Scientist: The target is bacterial dTDP-4-dehydrorhamnose 3,5-epimerase.

Target sequence: MDLIKKISSSEDLPEIKIIEFDTFSDLRGKIWTSFIDELSQKLLPDNIYFKHDKFNTNKKGVLRGIHGDSKTWKLVSCPMGEIEQVIVDLRTESKNFKKWIKFELNKDNQIAVLIPPGFGNAFCVSSDEALYHYKLAYDGGYNDFDNQFTFAWNDESIGIDWKICDPIISERDMIKEENGNN

Starting binder: QKTREELKKERRRLSREFRRVFRQFFEQMNKDPDRDSPAAKALRAPIAALERKMDAVYDEYNRRYGR

Predicted structure:
């Protein structure tokens, strides 16, 4: 039995890959693979591999993003809870510049989404609590490139169709915006 | 010596300039979505140049201080 059930592409943004892992169930619950090293070989350019993992915990209504950079590949999933995952094409040469797609990620669908460099990443939590996991792949050492793009979650020209109207956004961003740049 | 700190400072400077020019491109595309217009093309050139400069600083940092 292969550990990867299916790898597919988004119709609207074909650079975005969706990875489904096989799930084993018994009377105790479920077990599934969250990553295997061969994914780097299958999905990434030569000499780029997943080498850095991050988690964040989130309350209901929390929204993070839109953030991205031109160097980092991300493999994202939601092992606990439920989120709306949004990806925005921010590549200046792309015919799809500013086009976005949305996925529901949760504990039941056991999928991961590959986000290439040049795409913006955002998500909003619809469950009471969510655990967000992402693996990073990049050349060289870790640095600050991951904030190269920063755009408002509700930017009208992007036009993301979020279910929530009043998300919880960083209090620091609100304070800096009010007091900033005078 | 201050090579590590100088590279970090230069990266921050380039990153600020990149975000500024990228925002100009984003605003241009809001005005005119033609990605091949002369105005859009004119803004992509400095974005590409800034990316190359940021790459050069990043490569030098990794060569000297990576790992």

All structures and outcomes here are computed predictions, not measurements.

The first mutant carries Phe25→Thr, Arg35→Trp and Arg44→Phe. On the target, the original phenylalanine touches Thr92 and Phe97, and both arginines engage Glu93. What happens?

Colleague: Affinity is expected to be greatly reduced. No reliable binding arrangement emerges, so the cause is uncertain, though losing those contacts together may leave that target loop unheld.

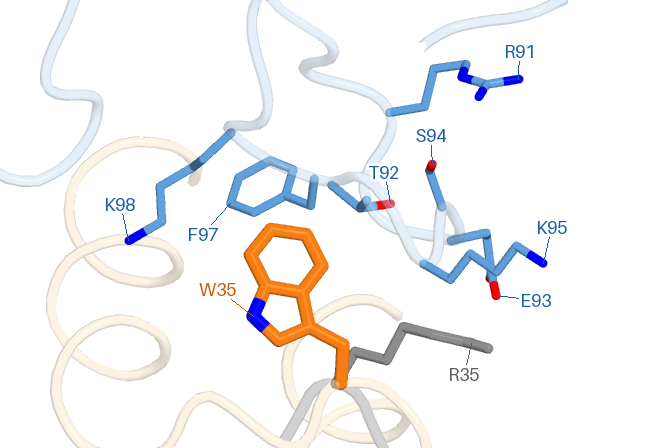
Arg35→Trp overlaid on the earlier pose near target Glu93 and Lys95, with the old side chain gray, the new orange and target residues blue. The close-ups each come from a single predicted structure, whose polar contacts are dashed; a bond that most other predictions lack is treated as absent in the text.

Scientist: What about Arg11→His and Tyr58→Glu? The arginine grazes target Phe145, while the tyrosine hydrogen-bonds to the target backbone at Asp139 and Gly141.

Colleague: This pair is expected to enhance affinity, and the mutant becomes the current lead. Glu58 forms a salt bridge with target Lys71, while binder His11, Glu58 and Tyr61 gather around target Phe145. Charge pairing and better coverage of that ring may both contribute.

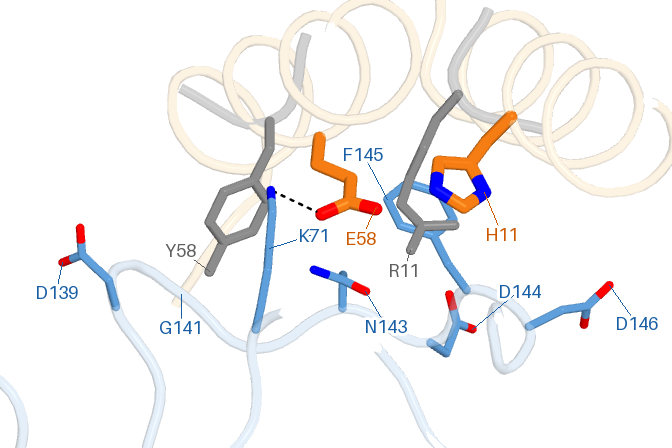
Tyr58→Glu and Arg11→His beside target Lys71 and Phe145.

Scientist: And Phe18→Tyr with Phe25→Gln? The first ring meets target Gln148 and Phe149, the second Thr92 and Phe97.

Colleague: A large reduction in affinity is expected. The binder cannot be placed with confidence; perhaps polar groups are poorly tolerated against these aromatic surfaces.

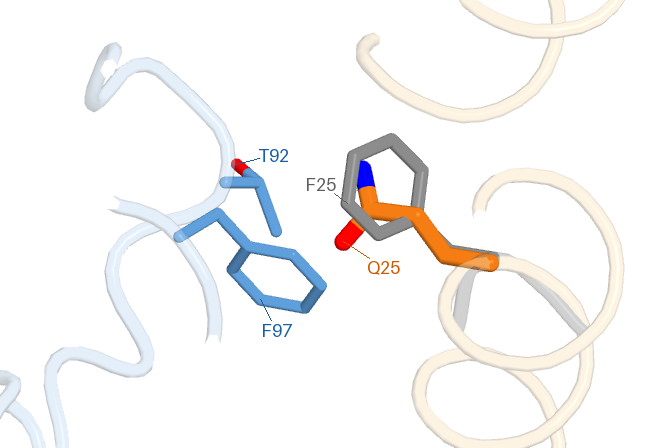
Phe25→Gln overlaid on the earlier pose beside target Thr92 and Phe97.

Scientist: Consider Leu7→Ala, Arg19→Glu and Glu58→Leu. The leucine skims target Phe145, the arginine lies near target Asp146, and the glutamate pairs with target Lys71.

Colleague: They are expected to reduce affinity sharply. Leu58 still touches target Phe145 but cannot form the salt bridge, and Glu19 may be repelled by target Asp146.

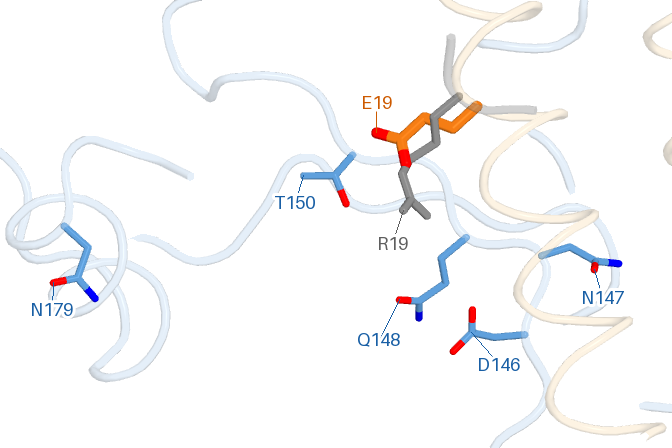
Arg19→Glu near target Asp146, Gln148 and Thr150.

Scientist: How do Arg23→Met, Phe26→Trp and Met54→Ser fare? On the target, the arginine pairs with Asp155, the phenylalanine nestles among Phe97, Phe151 and Ile158, and the methionine touches Gln148.

Colleague: Reduced affinity is expected. The salt bridge disappears, and although Trp26 reaches target Leu90, binder Phe18 and Phe22 lose contacts. The larger ring may displace its neighbours.

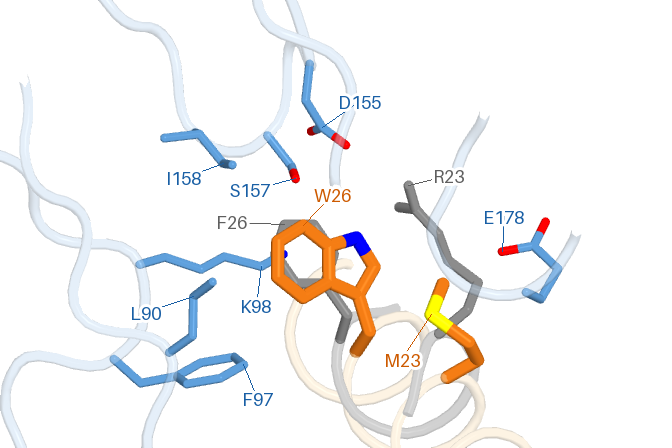
Phe26→Trp and Arg23→Met with target Leu90, Phe97 and Asp155.

Scientist: What of Arg23→Trp and Tyr61→Met? The arginine engages target Phe151 and Asp155; the tyrosine rests against target Asn143 and Phe145.

Colleague: Together they are expected to reduce affinity substantially. Trp23 keeps contact with target Phe151 but loses the charge pair, and Met61 finds no lasting partner. Either loss could matter.

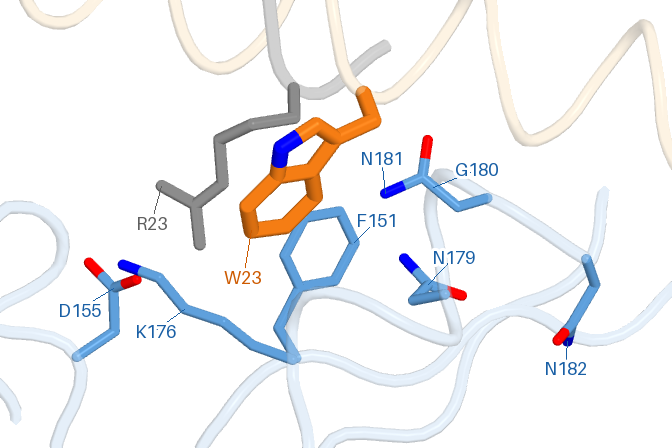
Arg23→Trp near target Phe151, Asp155 and Lys176.

Scientist: Take His11→Val with Phe22→Met. The histidine touches target Phe145, and the phenylalanine sits among target Leu90, Thr92, Phe97, Phe149 and Phe151.

Colleague: Expected affinity is much reduced. Val11 retains its partner, but Met22 reaches only target Thr92 and Phe151. A flexible chain probably fills this hydrophobic hollow less well than a broad ring.

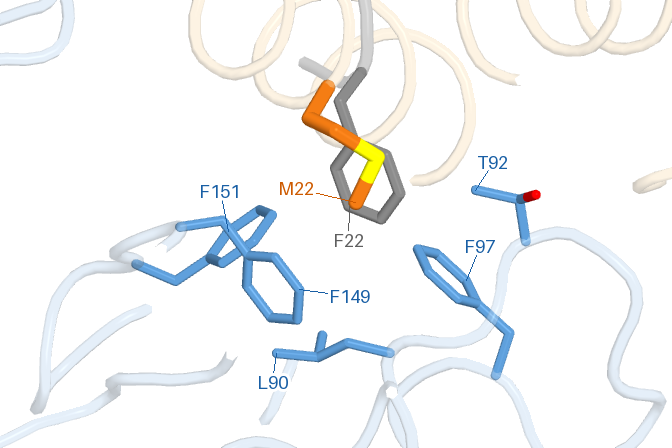
Phe22→Met among target Leu90, Phe97, Phe149 and Phe151.

Scientist: And Phe25→Leu, Asp55→Glu and Glu58→Ile? The ring covers target Thr92 and Phe97, and both acids pair with target Lys71.

Colleague: This combination is expected to reduce affinity greatly. Leu25 keeps the ring's partners, but both salt bridges to the lysine vanish, as does the one from binder Arg23. Glu55 preserves the charge, suggesting that geometry matters too.

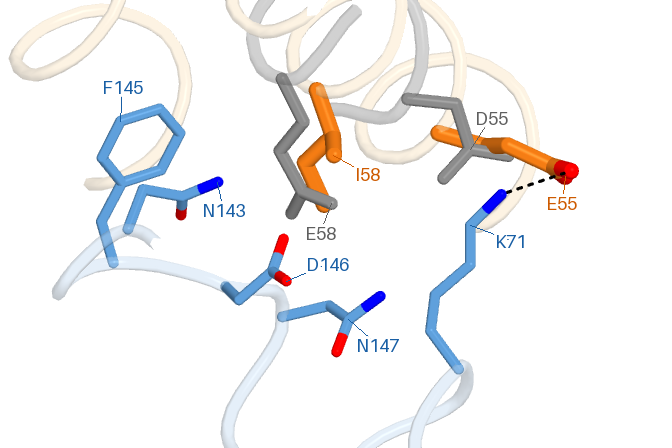
Glu58→Ile and Asp55→Glu beside target Lys71 and Phe145.

Scientist: What follows from Phe18→Asn, Arg19→Gln and Asn30→Trp? On the target, the ring meets Gln148 and Phe149, the arginine brushes Asn147, and the asparagine hydrogen-bonds to Lys98 and Ser157.

Colleague: A steep reduction in affinity is expected. Without a dependable pose the reason is unclear, but removing an aromatic contact while crowding a polar site could be costly.

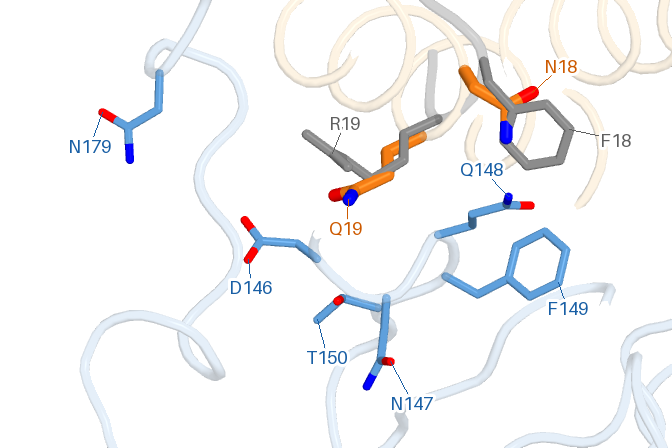
Arg19→Gln and Phe18→Asn with target Asn147, Gln148 and Phe149.

Scientist: How about Phe18→Ala, Phe26→Glu and Arg44→Tyr? The rings contact the target patch containing Phe97, Phe149 and Phe151; the arginine touches target Thr92 and Glu93.

Colleague: Affinity is expected to stay about the same, and the current lead is kept. The binder sits differently, however: Ala18 meets target Phe55, Glu26 meets target Trp32, and Tyr44 meets target Thr57 and Met80. That says little about whether the original site tolerates these replacements.

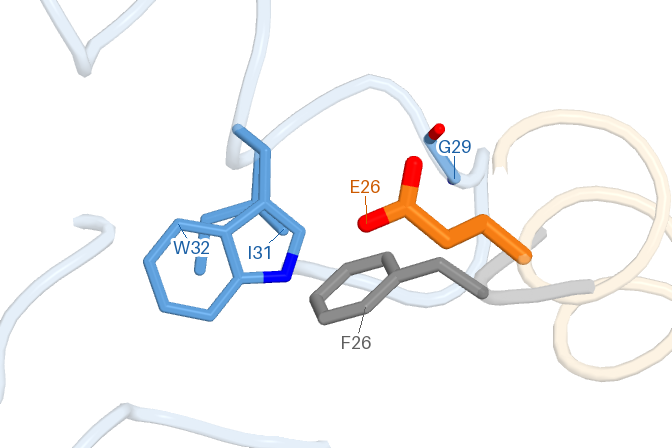
Phe26→Glu near target Ile31 and Trp32, with the old binder overlaid on the new pose.

Scientist: And Phe26→His with Met29→His? Both original residues lean on target Phe97.

Colleague: These are expected to reduce affinity. His29 keeps that contact, while His26 hydrogen-bonds to target Lys98 but loses target Phe97 and Ile158. Polar bonding apparently fails to repay the lost hydrophobic packing.

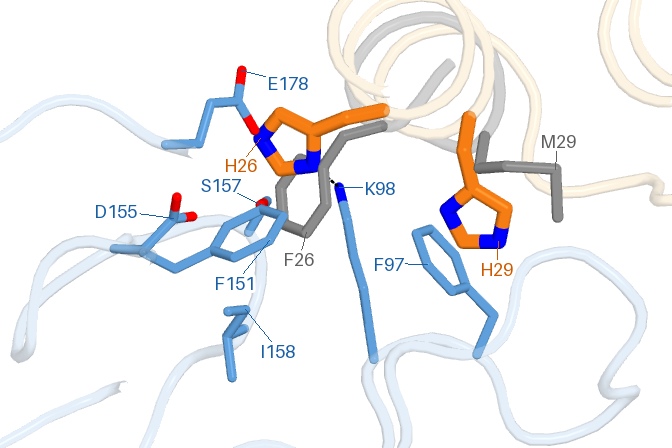
Phe26→His and Met29→His beside target Phe97, Lys98 and Phe151.

Scientist: What about Lys8→Arg, Arg19→Lys and Arg35→Val? Lys8 pairs with target Asp144, Arg19 brushes target Asn147, and Arg35 contacts target Lys95 and the Glu93 backbone.

Colleague: Enhanced affinity is expected, making this mutant the current lead. Arg8 keeps the salt bridge, Lys19 hydrogen-bonds to the backbone of target Asn147, and Val35 lies against target Glu93, Ser94 and Lys95. Compact valine may suit that loop, but no replacement can be credited alone.

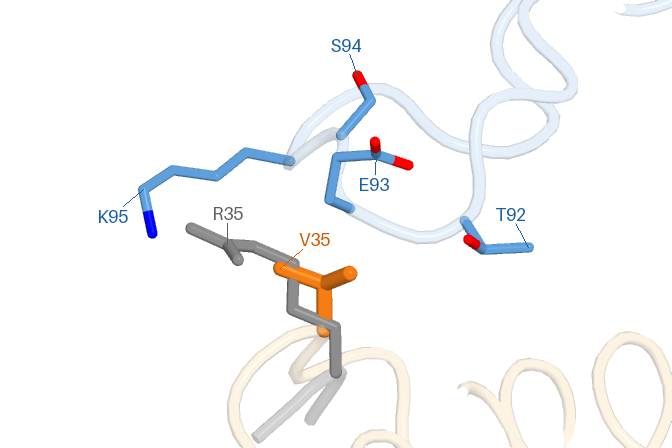
Arg35→Val beside target Glu93, Ser94 and Lys95.

Scientist: Consider Phe18→Met and Phe26→Tyr. The first ring touches target Gln148 and Phe149; the second's partners include target Phe97, Phe151 and Ile158.

Colleague: The pair is expected to reduce affinity. Tyr26 hydrogen-bonds to target Asp155 and Ser157 but loses Ile158, and Met18 makes no stable contact. Lost packing probably outweighs the new bonds.

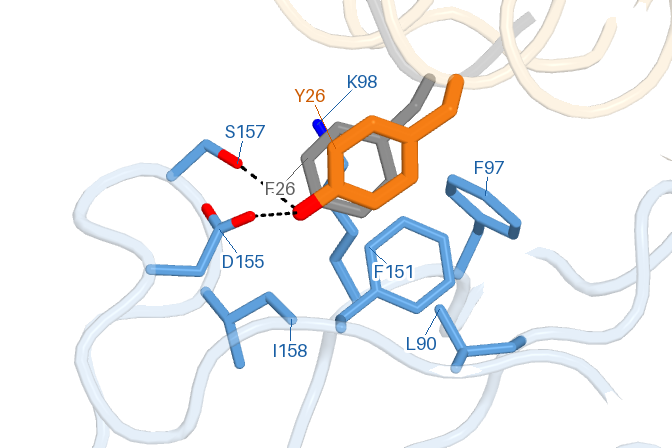
Phe26→Tyr with target Phe97, Asp155, Ser157 and Ile158.

Scientist: What do Arg23→Val and Glu51→Ser do? The arginine engages target Phe151 and Asp155, and the glutamate hydrogen-bonds to target Ser70 and Gln148.

Colleague: Affinity is expected to be strongly reduced. Val23 touches only target Glu177, and Ser51 holds nothing consistently. Both seem too short to reach the former partners, and valine cannot pair with an acid.

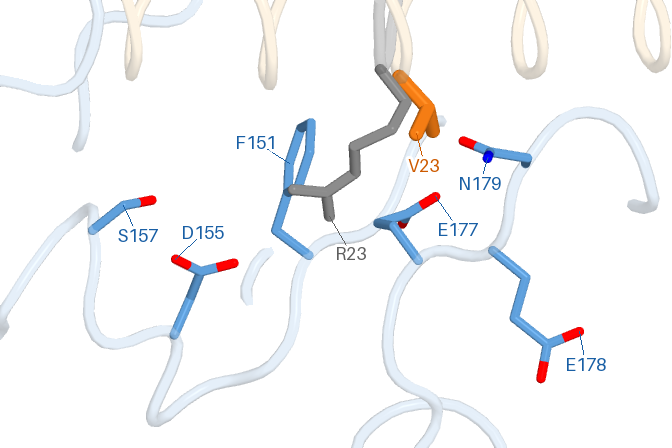
Arg23→Val near target Phe151, Asp155 and Glu177.

Scientist: And Phe26→His with Val35→Lys? The ring sits against target Phe97, Phe151 and Ile158, the valine against target Glu93 through Lys95.

Colleague: They are expected to reduce affinity severely. His26 hydrogen-bonds to target Asp155 and Ser157 but again loses Phe97, while Lys35 gives up target Glu93. Histidine may be too polar here, and target Lys95 may repel the new lysine.

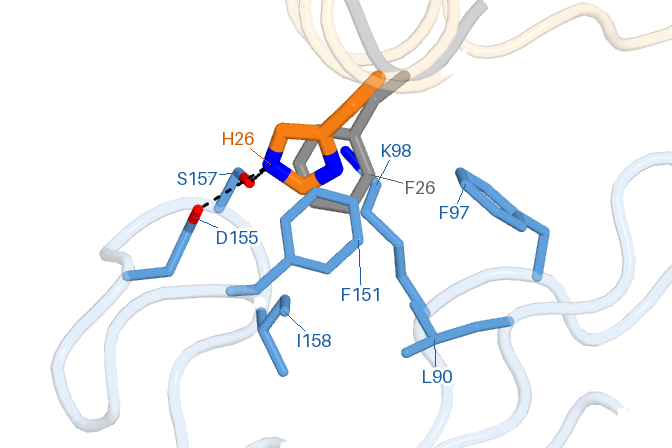
Phe26→His among target Phe97, Phe151, Asp155 and Ser157.

Scientist: Which design is best overall?

Colleague: The one carrying Lys8→Arg, Arg11→His, Arg19→Lys, Arg35→Val and Tyr58→Glu, which together are expected to enhance affinity greatly over the start.

Final binder: QKTREELRKEHRRLSREFKRVFRQFFEQMNKDPDVDSPAAKALRAPIAALERKMDAVEDEYNRRYGR

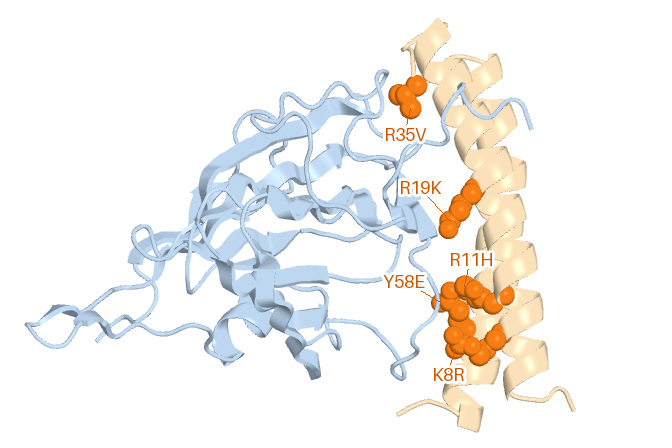
The final complex, with the target pale blue, the binder pale orange and the changed side chains as orange spheres.

Scientist: So what does this target want from a binder?

Colleague: The predictions favor phenylalanines at binder positions 18, 22, 25 and 26, covering the target's hydrophobic patch around Phe97, Phe149 and Phe151. Around that core they favor matched polar partners: Asp55 and Glu58 for target Lys71, Arg23 for target Asp155, a positive residue at 8 for target Asp144, Glu51 for target Ser70 and Gln148, and Lys19 for the target backbone. Binder His11 and Tyr61 supply rings against target Phe145, and Val35 offers a compact fit to the target's Glu93 loop.

They disfavor mutants that shrink, enlarge or add polarity to the core rings, or that break the salt bridges to target Lys71 and Asp155, even when new hydrogen bonds appear. Because the replacements come in groups, each position's preference remains an inference.